Mutating a nanobody against archaemetzincin

The target was archaemetzincin from Thermococcus kodakarensis: MRVILIVPIGYIPEWLIKDVAEFVDSYYSRRGVSVKAGDSLSESLFLSAYHPFRRQFLGGAFLPTLSEIGRRAGALATVGITKVDLYEKGMNFVFGVASEKLRSAVVSIHRLRPEFYGRPSNDELLIERTVKEVMHELGHVFGLSHCPNVRCVMHFSNSVDDTDIKLPYYCPNCERKLLRNLEVVL

The starting nanobody, numbered sequentially rather than by an antibody scheme, was: QVQLQESGGGLVQPGGSLRLSCAASGFISSTAALNWVRQAPGEGREWVSSIEWAIGETYYADSVKGRFTIARDNVKNTLYLLMDSLKSDDTAVYYCARTYFFSGGRLERIKSWGQGTQVTVSS

Predicted complex (target, then binder):
């Protein structure tokens, strides 16, 4: 069975990685792909991606390293989880970035945490938001585009409010495309 | 925080039926599962059934498959357990319980419990 790796970058609570990997595995394992936590990577590997005036990291710069980790492990795809804030060209921030070609993605919990918005910590909400973002980026890794259905996990999130509205599941149309694309790579 | 309150327990003869309800107050996340767990006299707790709240996918312990049906009403925020073909072995306190997501019936994953409702199957 092919595997997707969920890789912590820097300090990420073990309970978060465990719960996120378990949820994503419950979906993908029924479709022939297991999901497992991988070994943690040091944040120092990505220091060249840091933009000091933004105080953010360029999200795309994480992907080559994550892709190499996946290749060495024989993984189908690799998703990094970081606590640092991410940007991409032309955007103030992003929750994550994916590459279909590199079979890799990175997700930041920085702006998924309730504390970022001045709210009390909430582990369940953090798990829910992180699950949705991981499912979203994996959709991109396997060839899905953004979806106009606001309840589909592939819907584009301009803010965490959009993330909170959508479900952690692909809509029927996106799921059919996902399954077709998985047949090709498996 | 989600609060859970069970109702609908009682005394029933073997072969009879009961419908349990669990009223949930508060927000139920889109990843959450709601669960029925029972505890017979002098026994440990036993997972009975789960439903993934947002999508309605259902799961059952082998001991109750074909006899029990779990359901939910998202508008009323209520979980149900329809129990048919009841046996004396089904005598227990039945608890409604919440997990952050379905975890294969593992009880250590439960985040909140109801107070329980007694079901007694006796001739």

All structures and binding outcomes here were predicted by computation, and none came from an experiment.

The first variant, T31I/E52K, raised predicted affinity and became the parent. In CDR1, Ile31 kept the threonine's contacts with target Phe23, Glu128 and Pro168 and also reached Ile127, plausibly a better match for this largely nonpolar patch. In CDR2, Lys52 only grazed target Tyr169, to which the glutamate had hydrogen-bonded. Binder Ser103 gained a hydrogen bond to target Glu22. The gain could not be assigned to either mutation alone.

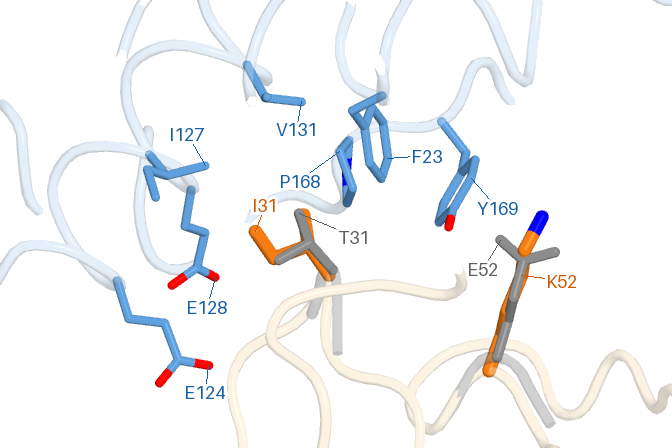
T31I/E52K, with old side chains in gray, new ones in orange and target residues, including Phe23, Ile127 and Tyr169, in blue. Here and below, any dashes link polar atoms that lie close in one sampled model; the text counts only contacts that most of the models share.

S29H/S103R/R106N left computed binding about level, and the parent was kept. In CDR1, His29 lost the serine's hydrogen bond to target Glu124, and neighboring Ser30 lost its backbone hydrogen bond to target Glu128. In CDR3, both mutated positions let go of target Glu22, while Arg103 formed a salt bridge with target Asp25. That bridge may have offset some of the losses.

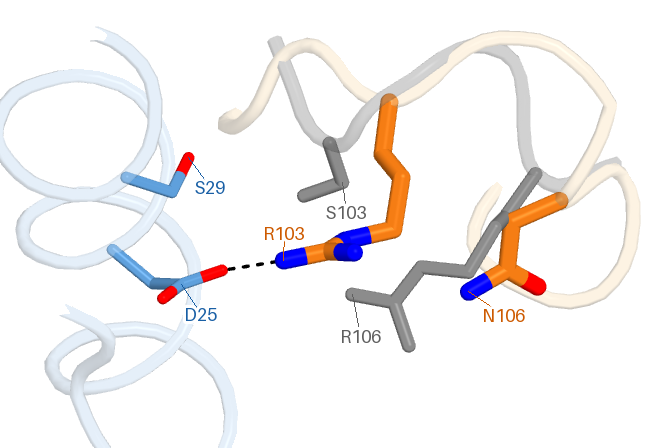
S103R/R106N near target Asp25 and Ser29, with the old binder overlaid on the new pose.

I55Y/R106H was predicted to be very harmful. Ile55 in CDR2 had rested against target Tyr169, whereas the bulkier tyrosine only brushed it and Leu167. His106 lost the arginine's salt bridge to target Glu22, and binder Arg109 lost its bridge to Asp19. New contacts from binder Phe27 to target Glu124 and Leu125 apparently could not make up for this.

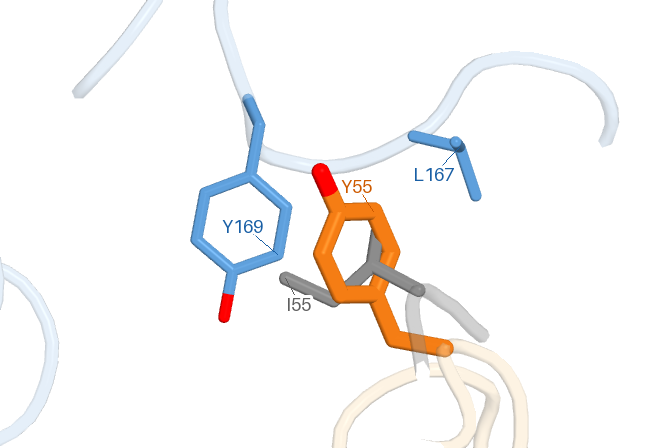
I55Y beside target Leu167 and Tyr169.

With S29H alone, predicted affinity fell sharply. The hydrogen bond to target Glu124 disappeared again and CDR1 rearranged: binder Ile28 settled against target Glu124 and Glu128, Ser30 lost its backbone bond to Glu128, and Ile31 left Ile127 and Pro168. Since the earlier variant containing S29H had been neutral, S103R/R106N had presumably compensated for it.

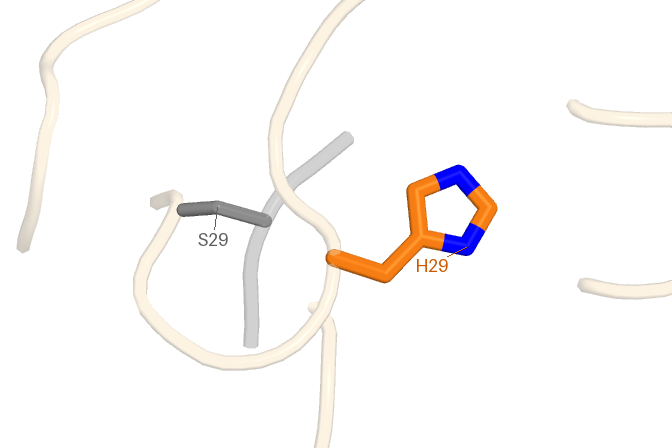
S29H, with the old binder overlaid on the new pose and no target residue near enough to draw.

R109K in CDR3 was predicted to be harmless but brought no gain and was not kept. Arginine had formed salt bridges with target Asp19 and Glu22, while lysine held only Asp19. Binder Tyr59 picked up a hydrogen bond to target Arg30. Either positive side chain seemed adequate beside these acids.

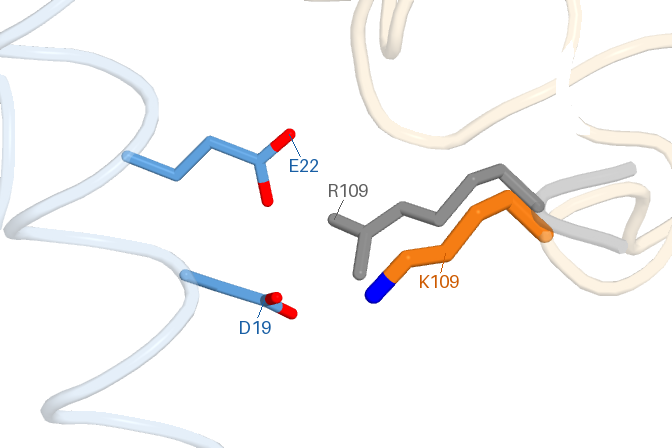
R109K facing target Asp19 and Glu22.

Computed binding went down steeply with S29N/I31Y. Position 29 switched its hydrogen bond from target Glu124 to Glu128. Tyr31 still touched target Phe23, Ile127 and Glu128 and bonded to the backbone of Glu124, but it lost Pro168. Binder Ser30 also lost its backbone bond to Glu128, and Ser103 its bond to Glu22. The ring may have been too large for CDR1 to sit as before, although the asparagine could share the blame.

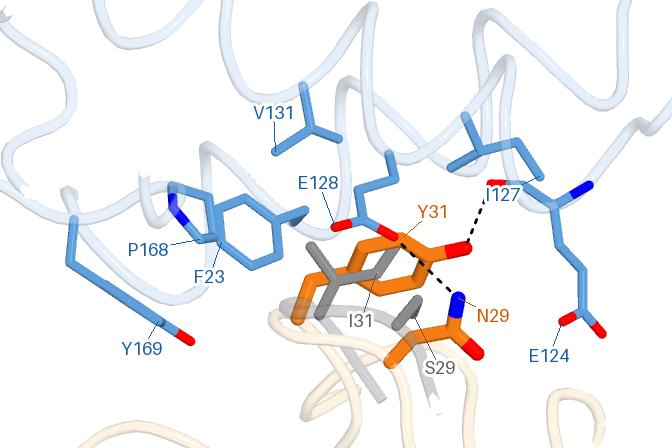
S29N/I31Y among target Phe23, Glu124, Ile127, Glu128 and Pro168.

Y100N lowered predicted affinity. Tyr100 in CDR3 had lain against target Glu124 and Ile127, and the asparagine made only glancing contact with Asp19 and Glu124. Binder Ile31 lost touch with Ile127 as well. A short polar side chain probably left that hydrophobic spot on the helix poorly covered.

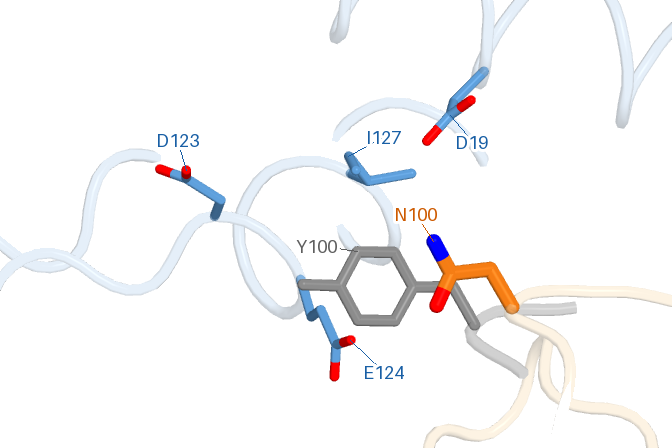
Y100N near target Asp19, Glu124 and Ile127.

K52W/F101H/R109F was predicted to be harmful. Trp52 made more contact than the lysine, lying against target Phe23 and Tyr169 and hydrogen-bonding to the latter. In CDR3, His101 kept target Glu22 and Phe23 but exchanged Asp19 for Ser26. Phe109 touched target Glu22 without the arginine's salt bridges to it and Asp19, and binder Arg106 lost its bridge too. The loss of charge pairing along this acidic helix may have outweighed whatever the tryptophan added.

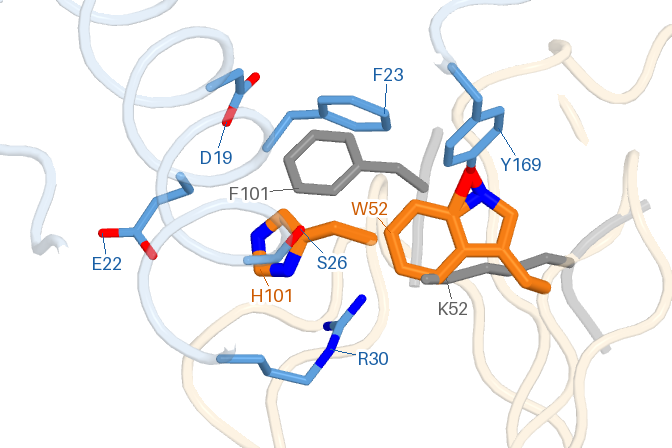
K52W/F101H with target Glu22, Phe23, Ser26 and Tyr169.

Y100L/S103A/E108S was predicted to be helpful and became the new parent. Leu100 preserved the tyrosine's contacts with target Glu124 and Ile127, so these did not require a ring. Ala103 gave up the hydrogen bond to target Glu22, and position 108, also in CDR3, had no lasting contact before or after. Binder Ser29 moved its hydrogen bond from target Glu124 to Glu128. Removing binder Glu108 may have eased repulsion from an acidic surface, but the contacts did not explain the gain.

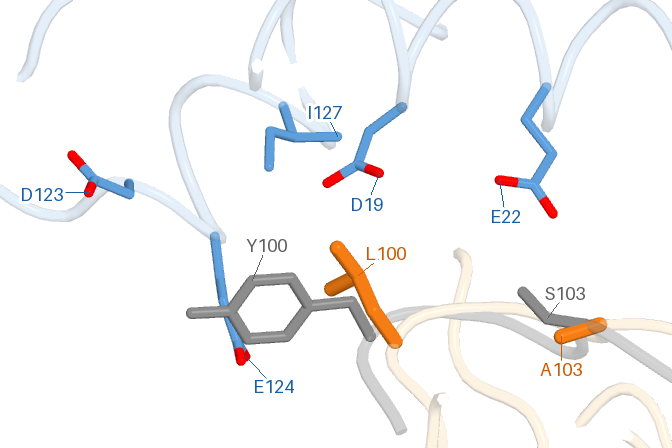
Y100L/S103A near target Asp19, Glu22, Glu124 and Ile127.

Computed binding went up slightly with F101V, which was carried forward. The smaller valine stayed against target Glu22 and Phe23 and no longer reached Asp19. In CDR1, Ile31 gained target Ile127 and Val131, while Ser30 gained target Pro168 and lost a hydrogen bond to Lys132. Less bulk in CDR3 may have let CDR1 settle closer to the nonpolar patch.

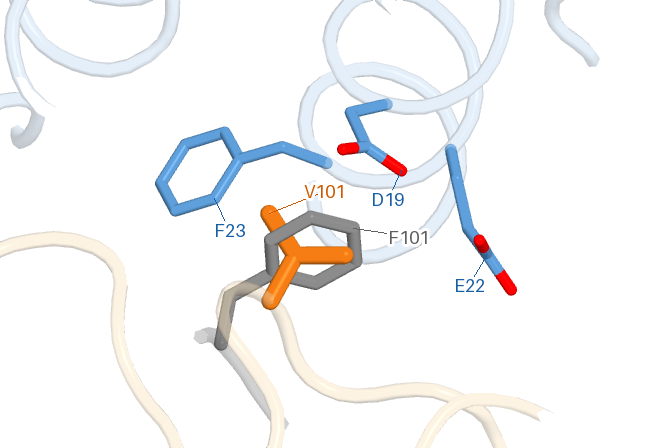
F101V beside target Asp19, Glu22 and Phe23.

A103Y made little difference to predicted affinity, and the parent stayed. Where the alanine had only skimmed target Glu22, the tyrosine rested on Asp19 and Glu22 and hydrogen-bonded to Asp19. However, binder Arg109 lost its salt bridge to Glu22. The two side chains may have competed for the same acids, so that one interaction replaced another.

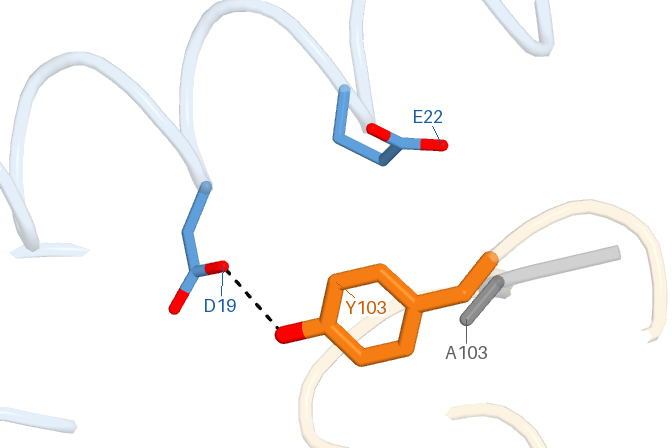
A103Y facing target Asp19 and Glu22.

Predicted affinity fell a long way with K52L/E57F/L100R. In CDR2, Leu52 made firmer contact with target Tyr169, but Phe57 lost the salt bridge and close contact that the glutamate had by then formed with target Arg30. Arg100 remained on target Glu124 and Ile127 and added a salt bridge to Asp19, while binder Ser29 lost its bond to Glu128. Possible costs included leaving target Arg30 without its counter-charge and placing a charge over the hydrophobic Ile127.

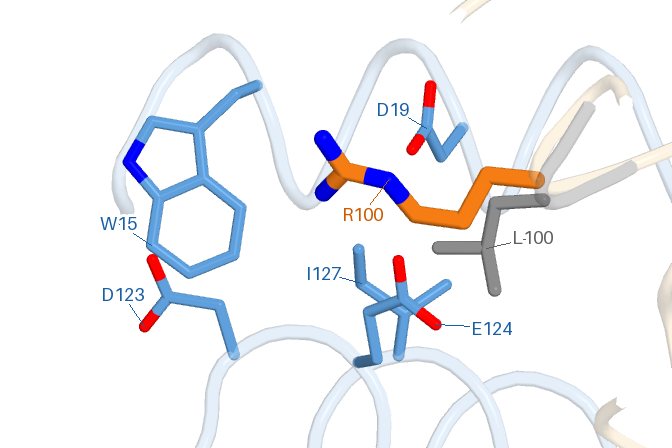
L100R among target Trp15, Asp19, Glu124 and Ile127.

S29R/V101Y was predicted to be neutral and was not adopted. Tyr101 lay against target Asp19, Glu22 and Phe23 and hydrogen-bonded to both acids. Arg29 found no stable partner despite the glutamates nearby, and CDR1 shifted much as it had with histidine: binder Ile28 moved onto the target, Ser30 lost its backbone bond to target Glu128, and Ile31 left target Ile127. A gain at position 101 may have cancelled a loss at position 29, though the two were not separated.

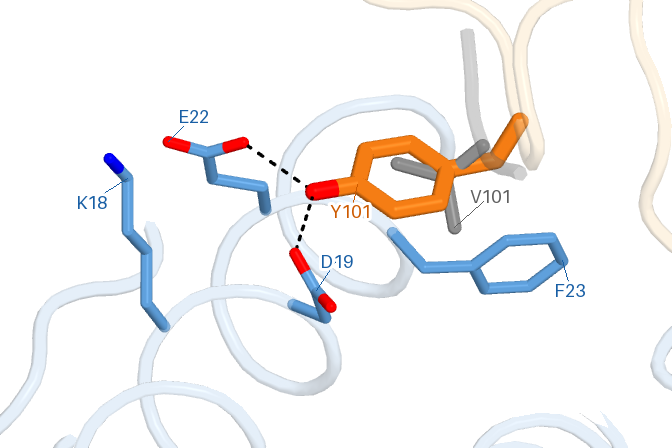
V101Y beside target Lys18, Asp19, Glu22 and Phe23.

With K52L/E57F, computed binding went down only slightly. Leu52 again sat against target Tyr169. Phe57 this time touched target Arg30 but could not form a salt bridge, and binder Val101 lost contact with target Glu22. The much larger drop when this pair had been combined with L100R pointed to Arg100 as the main liability in that variant, in spite of its added salt bridge.

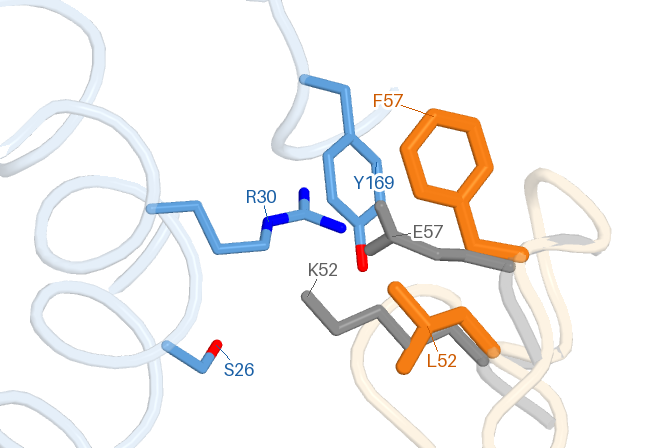
K52L/E57F near target Ser26, Arg30 and Tyr169.

K52H/I55V/E57F was predicted to be strongly harmful. His52 skimmed target Ser26 and Tyr169 as the lysine had, Val55 still met Tyr169, and Phe57 again touched target Arg30 without a salt bridge. Binder Val101 once more lost target Glu22. The shorter valine may have covered Tyr169 less well, but these modest contact changes did not account for the size of the drop.

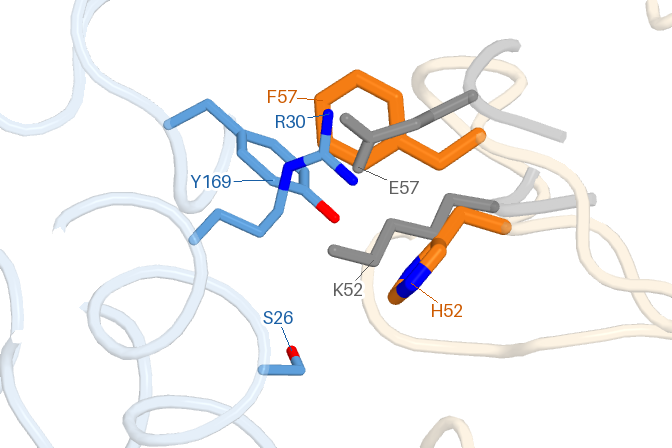
K52H/E57F near target Ser26, Arg30 and Tyr169.

Predicted affinity fell slightly with R109V. The valine had no lasting contact with the target, so the salt bridges to Asp19 and Glu22 were gone. The arginine had also lain close to the like charge of target Lys18, and relief of that repulsion may have softened the loss. Together with the neutral lysine variant, this suggested a modest benefit from a positive charge here.

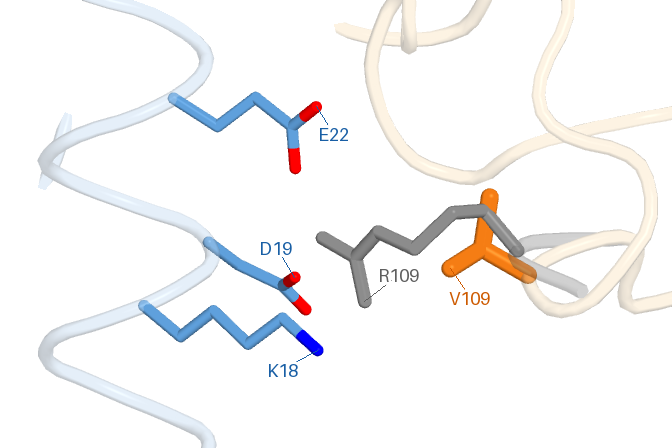
R109V facing target Lys18, Asp19 and Glu22.

S30P/E57Y/L107I left computed binding essentially unchanged, and the parent was retained. Pro30 stayed against target Glu128 and Pro168 but, having neither a hydroxyl nor a backbone NH, lost the serine's hydrogen bonds. Tyr57 replaced the salt bridge to target Arg30 with a hydrogen bond, and position 107 in CDR3 made no lasting contact as either residue. The rigid proline may have held CDR1 in place without those bonds.

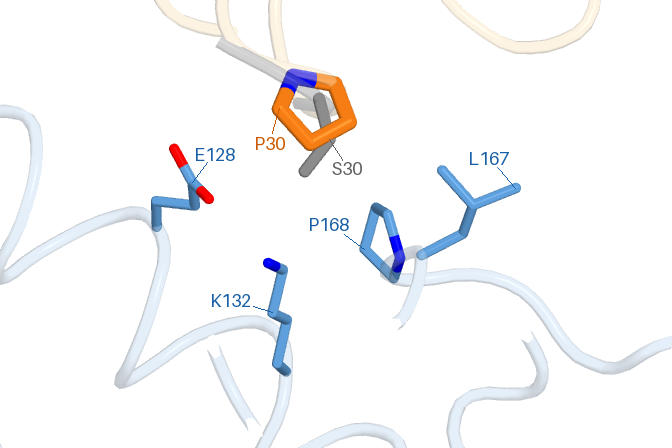
S30P among target Glu128, Lys132, Leu167 and Pro168.

Computed binding went down with I31V/K52E/L100Y, which restored the starting residues at positions 52 and 100. Val31 kept most of the isoleucine's contacts but fell short of target Ile127. Glu52 hydrogen-bonded to target Ser26 and Tyr169 and formed a salt bridge with Arg30, while binder Glu57 lost its own bridge to that arginine. Tyr100 touched the same residues as the leucine, and binder Ser29 lost its bond to target Glu128. The added polar contacts may not have repaid a looser hydrophobic fit, although no single mutation could be blamed.

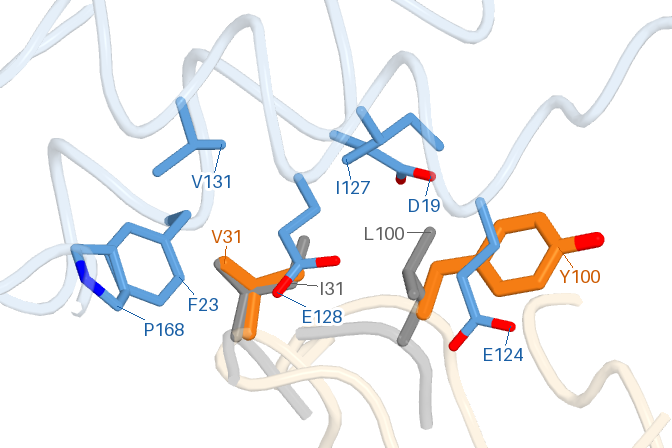
I31V/L100Y with target Phe23, Glu124, Ile127, Glu128 and Val131.

A54M in CDR2 was predicted to be harmless, with no gain, and was not kept. The alanine had lightly brushed target Leu167 and Tyr169, and the methionine made fuller contact with Leu167 while the rest of the interface stayed the same. That extra contact with a target loop may have been too small to repay holding a flexible side chain still.

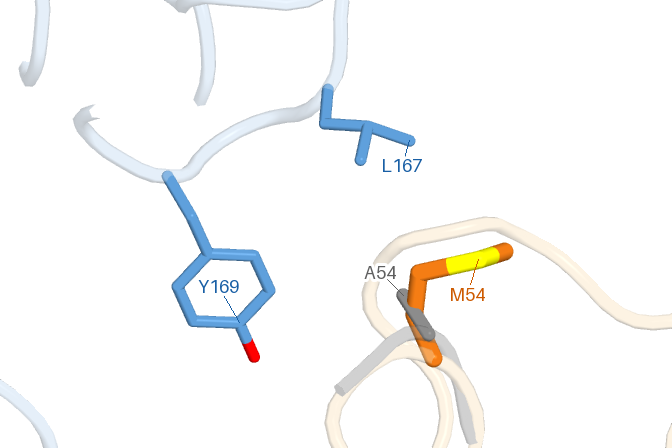
A54M beside target Leu167 and Tyr169.

The best design was the parent established by F101V. It carried T31I/E52K/Y100L/F101V/S103A/E108S, its predicted affinity was far above that of the starting nanobody, and its interface was modelled with confidence.

Its sequence was: QVQLQESGGGLVQPGGSLRLSCAASGFISSIAALNWVRQAPGEGREWVSSIKWAIGETYYADSVKGRFTIARDNVKNTLYLLMDSLKSDDTAVYYCARTLVFAGGRLSRIKSWGQGTQVTVSS

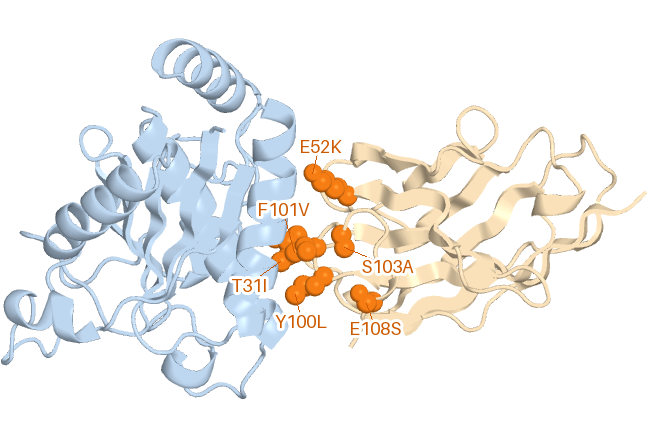
The final complex, with the target in pale blue, the binder in pale orange and the side chains that differ from the start as orange spheres.

The predictions favored medium-sized aliphatic side chains over the target's nonpolar patch of Phe23, Ile127, Val131 and Pro168. Binder Ile31 spanned that patch, with Leu100 on target Ile127 and Val101 on target Phe23, while Ile55 covered nearby target Tyr169. Asparagine and arginine were disfavored at position 100. Variants with tyrosine or valine at position 31 or 55 also lost predicted affinity, though always in company with other mutations.

Around this core, the predictions favored polar partners for the target's charges. Binder Ser29 and Ser30 hydrogen-bonded to target Glu128. Position 29 appeared best kept small, since histidine or arginine there came with a displaced CDR1, whereas proline was tolerated at position 30 in one combination. Binder Arg98, which was never varied, paired with target Glu124, and Arg106 and Arg109 met the acidic helix bearing target Asp19 and Glu22, with lysine an acceptable substitute at position 109. Opposite target Arg30, position 57 seemed to suit a side chain able to form a salt bridge or hydrogen bond, such as glutamate or tyrosine, more than phenylalanine. Extra bulk at positions 54 and 103 added contacts without predicted benefit, and the predictions argued against buying new contacts at the expense of the fit of CDR1 or the existing charge pairs.